Engineer: The target is the tRNA-binding domain of the phenylalanine--tRNA ligase beta subunit from Mycoplasma mycoides subsp. mycoides SC.

Target sequence: NSLNSELILGYVEQSKQIPDTHLKLNQVNIGTKSLQIVCGASNVDANQFVVIAPINATIANGLTLTSKKIQNYESQGMICALNEIGIDLSVINKEDQLKIYNVSDKNLDLKKYIGSDVK

Starting minibinder: NNLYYSFALSYIRLNGFDPDDKADKAKDWAEKAAKVLEKYKDKIKSGEDMKKILDEAQESGELESLEDYFN

Computed backbone of the complex, before any changes:
């Protein structure tokens, strides 16, 4: 269904800590444009391939993304964790349940797929 | 159930309370929120209903607000 077609492969071009917070301000390339996304996951950093739920996407658990101001920065989507792309929490190590999913594939040049739908 | 807990974790993250140094607090709040969702499960047909239930529970005091809990 359209729910799965709403998630996009993105590339984190820049990730900078917001002063006096645990949050990072991320500039994420989704092929046609860059999104600004606020994220507090411990493992978010620049030069990562990630799964992006843009504004108006509905993730696997039913939450629909809206634009939010967090620490005075507009957040234009979400960098997804595994459960948000549909992986059951019961099969995710507890220490990883609050981390974003870092996409990797040694056999693919993922830069060619930035902006592609994730299934 | 895992769906309600998963929704609650994402609800926290959407509102900017993602847990780095507060992971235990985030999980604790999400467990409490999941229990609220379970209590009203007959009213849930979509994620919009889950969001409404959590919003209203925070306003009524049935569930401690995210702002108060994390501050």
């Amino acid at each position: 269904n359209s729910l799965n077609s709403e998630l996009i492969l993105g590339y984190v071009e820049q990730s900078k800590q917001i002063p006096d917070t645990h949050l990072k301000l991320n500039q994420v390339n989704i092929g046609t444009k860059s999104l600004q996304i606020v994220c507090g996951a411990s493992n978010v950093d620049a030069n990562q391939f990630v799964v992006i739920a843009p504004i108006n996407a509905t993730i696997a658990n039913g939450l629909t993304l809206t634009s939010k101001k967090i620490q005075n920065y507009e957040s234009q989507g979400m960098i997804c964790a595994l459960n948000e792309i549909g992986i059951d929490l019961s099969v995710i190590n507890k220490e990883d349940q609050l981390k974003i999913y870092n996409v990797s594939d040694k056999n693919l040049d993922l830069k060619k797929y930035i902006g592609s739908d994730v299934k | 159930n895992n769906l309600y807990y998963s929704f609650a974790l994402s609800y926290i993250r959407l509102n900017g309370f993602d847990p780095d140094d507060k992971a235990d607090k985030a999980k604790d709040w999400a467990e409490k929120a999941a229990k609220v969702l379970e209590k009203y499960k007959d009213k849930i047909k979509s994620g919009e209903d889950m969001k409404k239930i959590l919003d209203e529970a925070q306003e009524s005091g049935e569930l401690e607000s995210l702002e108060d809990y994390f501050n």

Analyst: All structures and effects on binding here are a model's predictions, presumably reasonable but not measured.

Engineer: What does S10→Q do in the binder's first helix?

Analyst: The mutant is much less likely to bind, by the model. S10 hydrogen-bonds to target N61 and E84 and sits against E84. With glutamine, the binder cannot be placed with any confidence, so the new contacts are unknown. The longer side chain probably overfills a polar site that suits serine. The starting design remains the reference, the best so far, on which the next mutant is built.

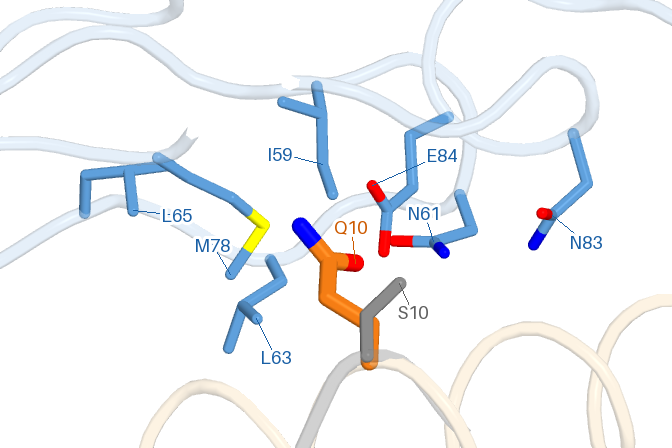
S10→Q laid onto the earlier pose near target N61, N83 and E84, with the old side chain gray, the new one orange and target residues blue. Dashes in these pictures mark polar contacts in a single prediction; only those that persist from model to model count as bonds in the text.

Engineer: And L14→F, a turn along that helix?

Analyst: It is predicted to bind better and becomes the reference. Leucine contacts target L63, K68 and M78. Phenylalanine keeps L63 and K68 and trades M78 for L65 and T66, while binder S6 gains contact with target L89. The broad ring plausibly covers this largely nonpolar patch more fully.

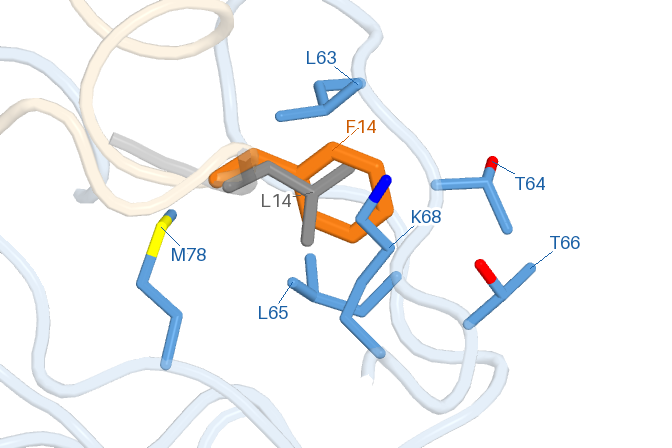
L14→F with target L63, L65, T66, K68 and M78.

Engineer: How does S6→H fare, also in helix 1?

Analyst: It is expected to hurt, so S6 stays. Serine's side chain hydrogen-bonds to target N61 and N83 and touches L89. Histidine keeps the backbone bond to N61, the bond to N83 and the L89 contact, and even reaches target Q97. However, the side-chain bond to N61 goes, and binder L9 loses target L89. A compact hydroxyl seems to be worth more here than extra surface.

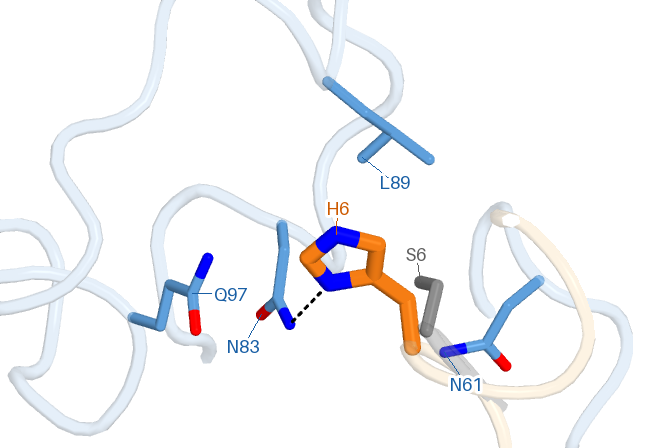
S6→H with target N61, N83, L89 and Q97.

Engineer: What about G47→S in helix 3?

Analyst: The calculation disfavors it, and it is dropped. Glycine only grazes target G62. Serine rests against G62 and hydrogen-bonds to its backbone and to target T64, but binder F14 loses target T66. Even a small side chain may disturb how the binder sits, at a cost the new bonds do not repay.

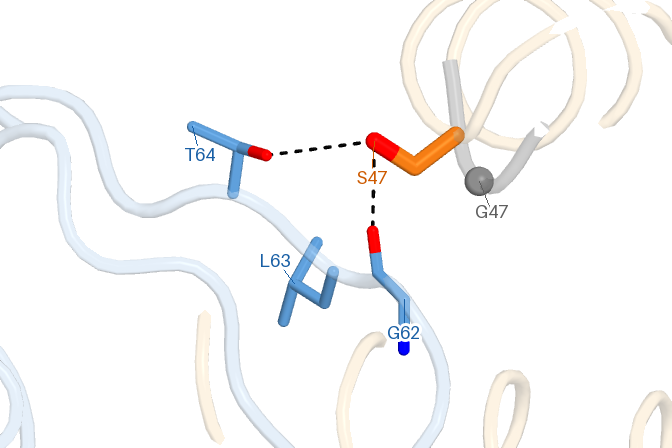
G47→S with target G62, L63 and T64.

Engineer: In helix 2, what comes of A26→F?

Analyst: It is predicted to be neutral, so the reference stands. Alanine scarcely reaches target L98, whereas the ring lies against it. Binder D18 also gains target L23, and binder D20 moves from target S42 to H22. The added hydrophobic contact and these loop changes bring no evident net gain.

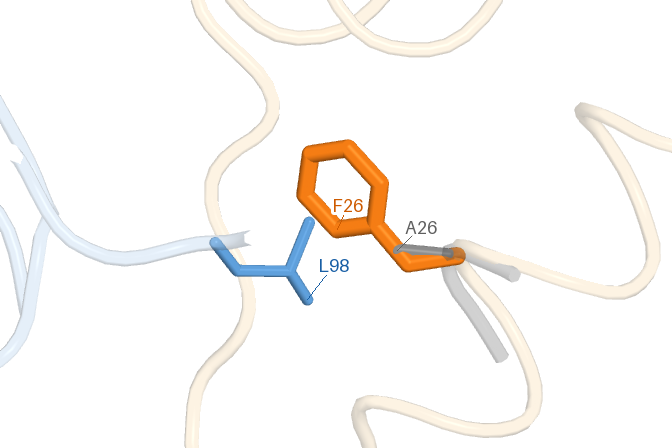
A26→F beside target L98.

Engineer: Back at binder position 47, what does G47→L do?

Analyst: This mutant is predicted to bind far worse, and glycine stays. Leucine turns the faint contact with target G62 into a firm one, while binder N15 and K27 settle against target K68 and K94, respectively. Those gains do not explain the result. Taken with serine, it suggests that space is tight here and the penalty grows with side-chain size.

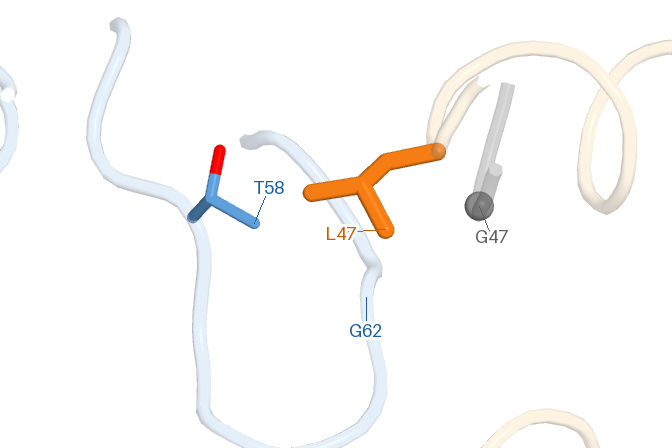
G47→L with target T58 and G62.

Engineer: And M50→L, further along helix 3?

Analyst: It is predicted to be deleterious and is not kept. Either residue only brushes target N61, though binder F14 loses its contact with target T66. Branched leucine might alter how the binder's helices fit together, but the contacts leave the cause unclear.

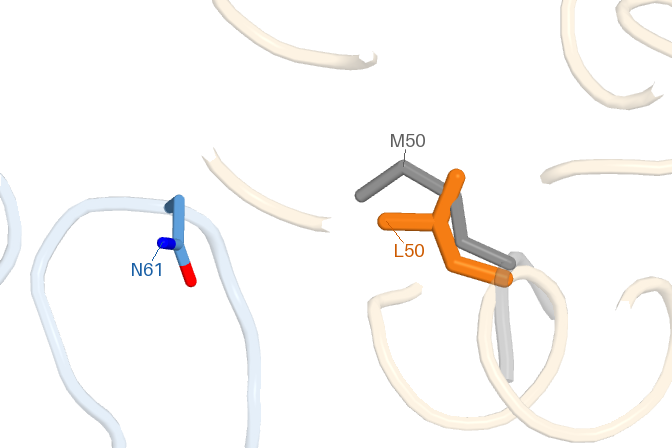
M50→L near target N61.

Engineer: What happens with L3→M at the start of helix 1?

Analyst: The mutant is about as likely to bind as the reference, by the model, so L3 remains. Both side chains lie against target N61. They are nonpolar and similar in size, and appear to serve equally well.

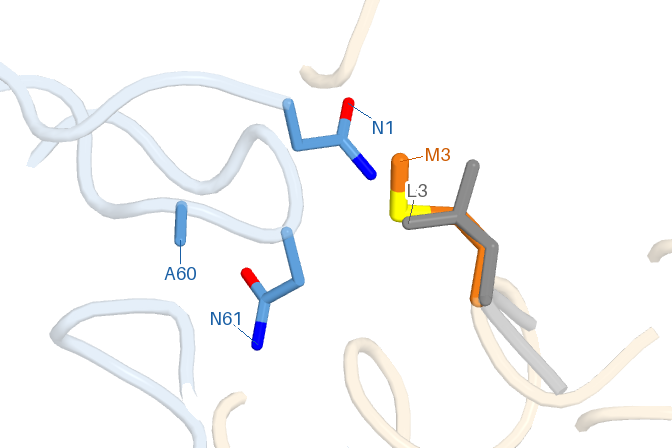
L3→M with target N1, A60 and N61.

Engineer: How about R13→Q in the same helix?

Analyst: That is expected to hurt, and arginine is retained. R13 lies against target M78, hydrogen-bonds to the backbone of I79 and forms a salt bridge with E84. Glutamine makes only glancing contact with target M78, E84 and L98. Although polar, it presumably lacks the reach and positive charge that this site rewards.

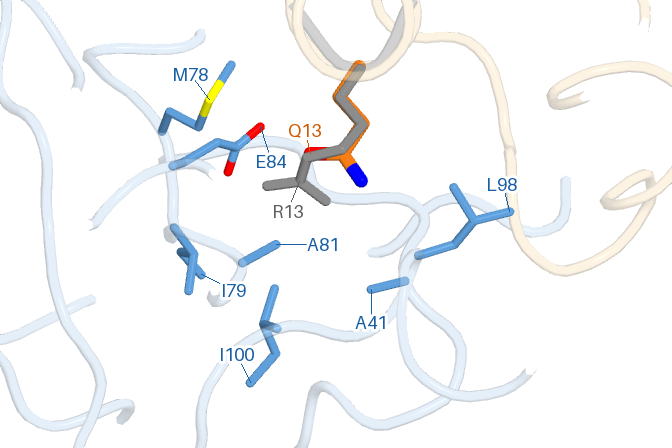
R13→Q with target M78, I79, E84 and L98.

Engineer: What does removing a hydroxyl with Y11→F do?

Analyst: The calculation shows no real preference, so the reference keeps Y11. Both rings sit on helix 1 at the fringe of target L63, and the hydroxyl appears dispensable. Binder K51 gains a hydrogen bond to the backbone of target T64, without apparent benefit.

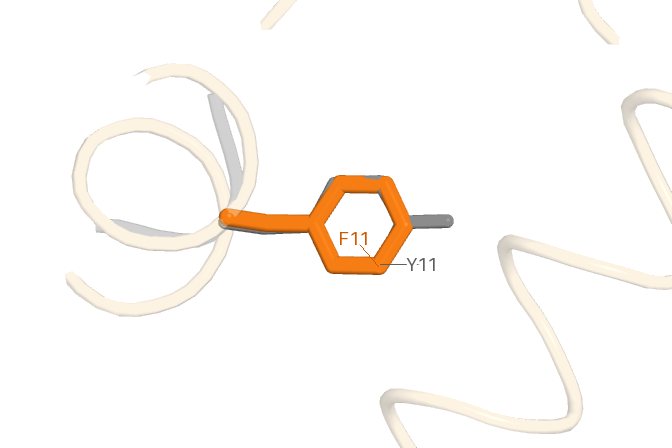
Y11→F, with no target residue close enough to be drawn.

Engineer: And F14→K?

Analyst: It is predicted to bind worse, so F14 stays. Lysine holds on to target L63 and L65 but loses the ring's contacts with T66 and K68. A thin, flexible chain probably covers the patch less well, and its positive charge may be unwelcome near target K68.

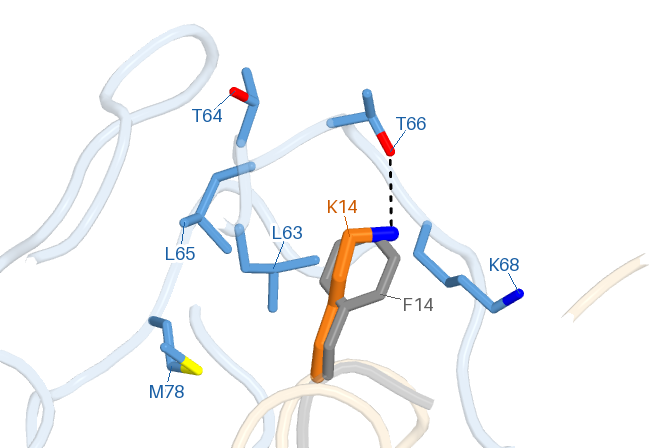
F14→K with target L63, L65, T66 and K68.

Engineer: What about reversing a charge in helix 2 with K27→E?

Analyst: The calculation favors it, and the reference now carries both F14 and E27. Lysine hydrogen-bonds to the backbone of target K94, which brings like charges near each other. Glutamate instead lies along K94 and forms a salt bridge with it. Replacing likely repulsion with attraction is a reasonable explanation.

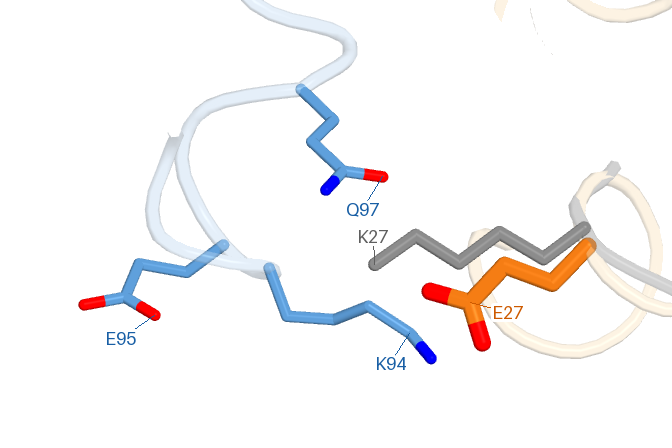
K27→E with target K94, E95 and Q97.

Engineer: How does D20→E fare, in the loop after helix 1?

Analyst: The mutant is less likely to bind, by the model, and is set aside. In the current reference, D20 touches target H22. Glutamate instead hydrogen-bonds to the backbone and side chain of target S42 and reaches L98 and K99. Binder D21 takes up target H22, and binder L9 gains target L98. However, binder D18 loses its hydrogen bonds to the backbone of target G40 and A41, which may outweigh all those gains.

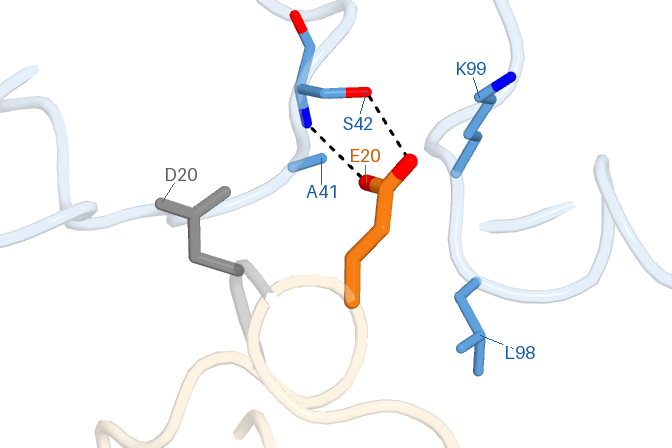
D20→E, with the old binder laid onto the new pose, near target A41, S42, L98 and K99.

Engineer: And N2→Y, near the binder's N terminus?

Analyst: It is disfavored by the calculation, so N2 remains. Asparagine hydrogen-bonds to target D88, while tyrosine gives that up to lean on target L89 and S90. Binder D18 also loses its bond to the backbone of target G40. The new surface contact seems a poor exchange for those polar interactions.

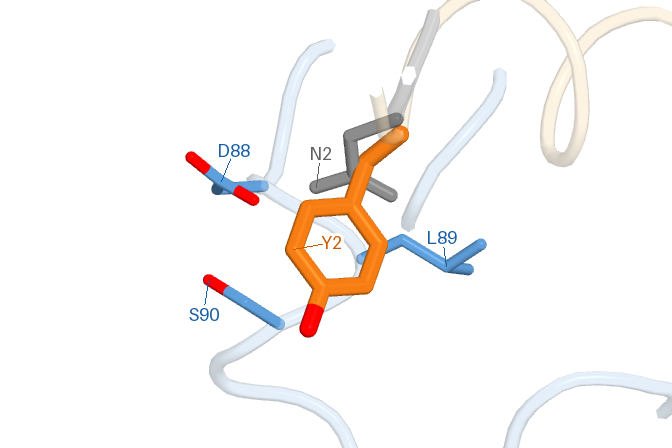
N2→Y with target D88, L89 and S90.

Engineer: What does the reversion F14→L do now?

Analyst: It is expected to hurt badly, and F14 is kept. Leucine retains target L63 and K68 but swaps L65 for M78. Binder L9 moves from target L89 to L98, binder D18 and D21 come against target H22, and D18 loses its bonds to the backbone of target G40 and A41. This agrees with the earlier preference for phenylalanine and suggests that the ring helps seat the neighboring loop too.

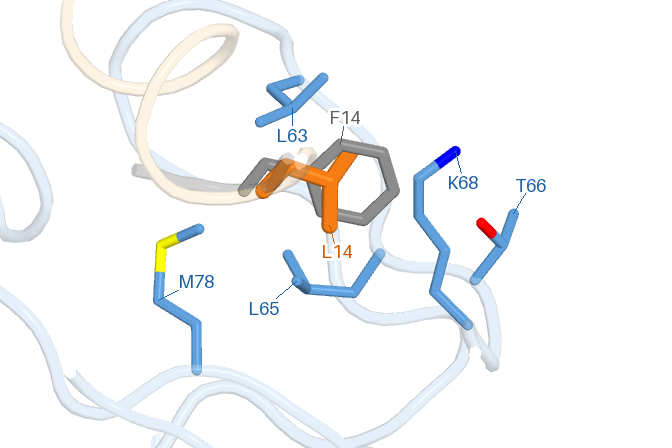
F14→L with target L63, L65, K68 and M78.

Engineer: What about E48→V in helix 3?

Analyst: The mutation is predicted to be neutral and is not carried forward. Glutamate only skims target G62, and valine has no lasting contact with the target, so there is apparently little to lose.

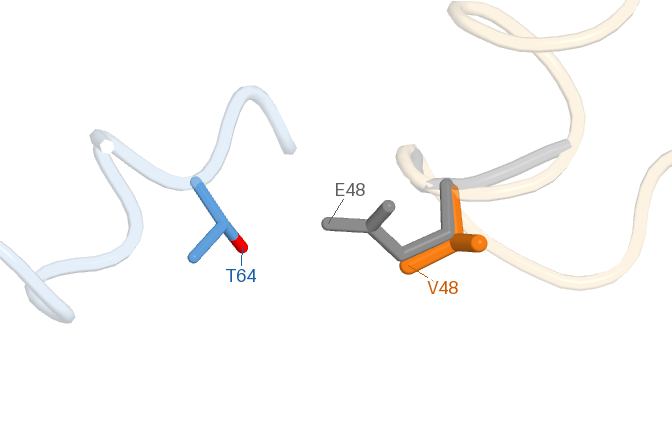
E48→V near target T64.

Engineer: And R13→L?

Analyst: It is predicted to be strongly deleterious, so R13 stays. The salt bridge to target E84, the bond to the I79 backbone and the M78 contact all vanish, leaving leucine just within reach of target L98. Binder D18 also shifts from target G40 and A41 toward H22 and L23. As with glutamine, the loss of length and charge probably matters, and leucine offers the site's polar groups no partner at all.

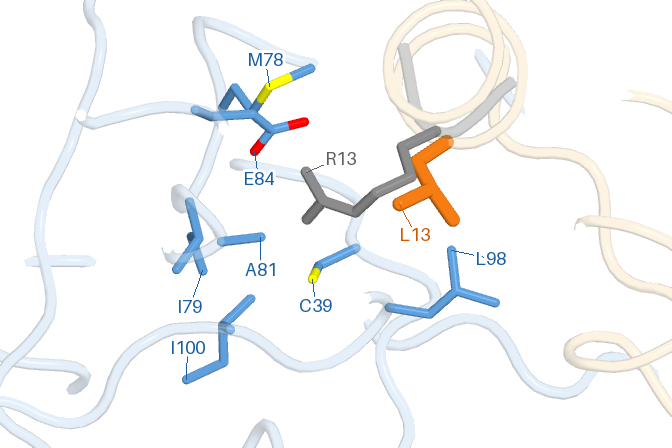
R13→L with target M78, I79, E84 and L98.

Engineer: What comes of P19→D in the binder's loop?

Analyst: It is expected to help, and it joins F14 and E27 in the reference. Proline rests on target L98, whereas aspartate lies against target H22. Binder Y5 gains a hydrogen bond to target Q97, binder L9 also meets Q97, and binder R13 exchanges target M78 for A81. Aspartate may suit the polar histidine, or removing proline's constraint may let helix 1 settle differently. This mutant cannot separate the two.

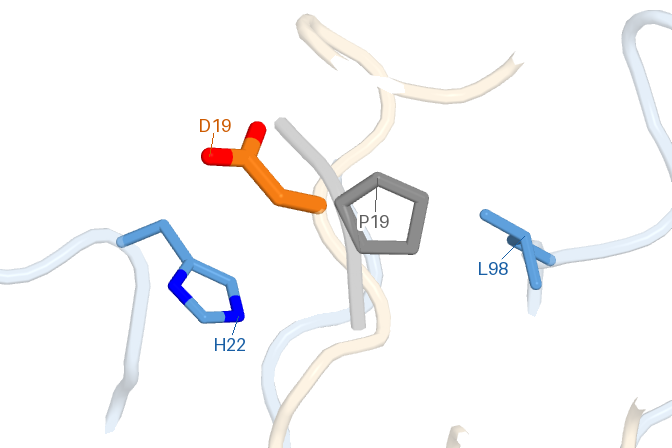
P19→D with target H22 and L98.

Engineer: How does E48→Y fare?

Analyst: It is predicted to bind about as well as the reference, which keeps E48. Glutamate's marginal contact with target G62 goes, and tyrosine finds no stable partner on the target. As with valine, the position seems to contribute little to the interface.

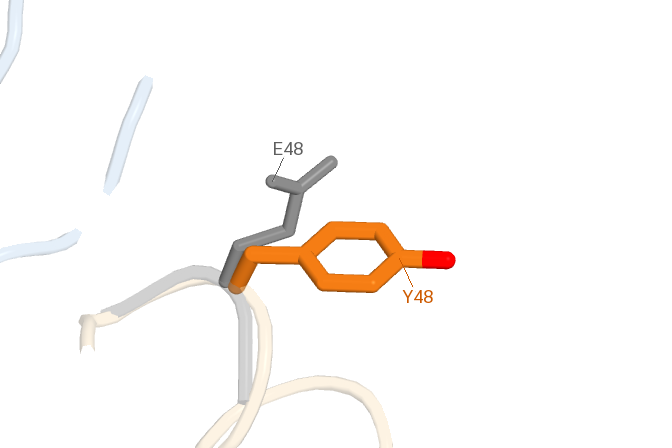
E48→Y, with no target residue near enough to be shown.

Engineer: Which design is best overall?

Analyst: The one combining L14→F, P19→D and K27→E. It is predicted to bind far better than the starting design, and its interface is modelled with confidence.

Final sequence: NNLYYSFALSYIRFNGFDDDDKADKAEDWAEKAAKVLEKYKDKIKSGEDMKKILDEAQESGELESLEDYFN

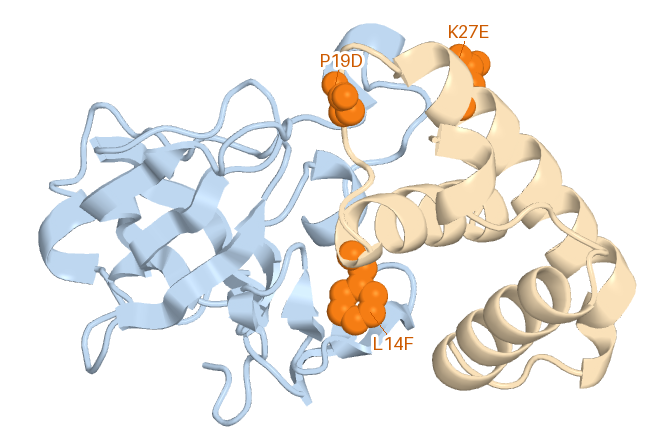
The whole final complex, with the target pale blue, the binder pale orange and the side chains from L14→F, P19→D and K27→E as orange spheres.

Engineer: What does this target want from a binder?

Analyst: The predictions favor an interface carried mainly by helix 1. Small hydroxyl side chains suit binder positions 6 and 10, which hydrogen-bond within the target's N61, N83 and E84 cluster. Arginine at 13 reaches target E84 and the I79 backbone, and an aromatic ring at 14 covers target L63, L65 and K68. Binder Y5, F7, L9 and N15 add contacts, though no mutant tests them.

Beyond that helix, the calculation favors acidic residues at binder 27, opposite target K94, and at 19, beside target H22. It also appears to favor keeping binder D18 bonded to the backbone of target G40 and A41, though that evidence is indirect.

The predictions argue against larger residues at binder 6, 10 and 47, glutamine or leucine at 13, and leucine or lysine at 14, as well as N2→Y, D20→E and M50→L. The substitutions at 3, 11, 26 and 48 make little difference. Extra contacts alone are a poor guide here, especially when they displace existing hydrogen bonds.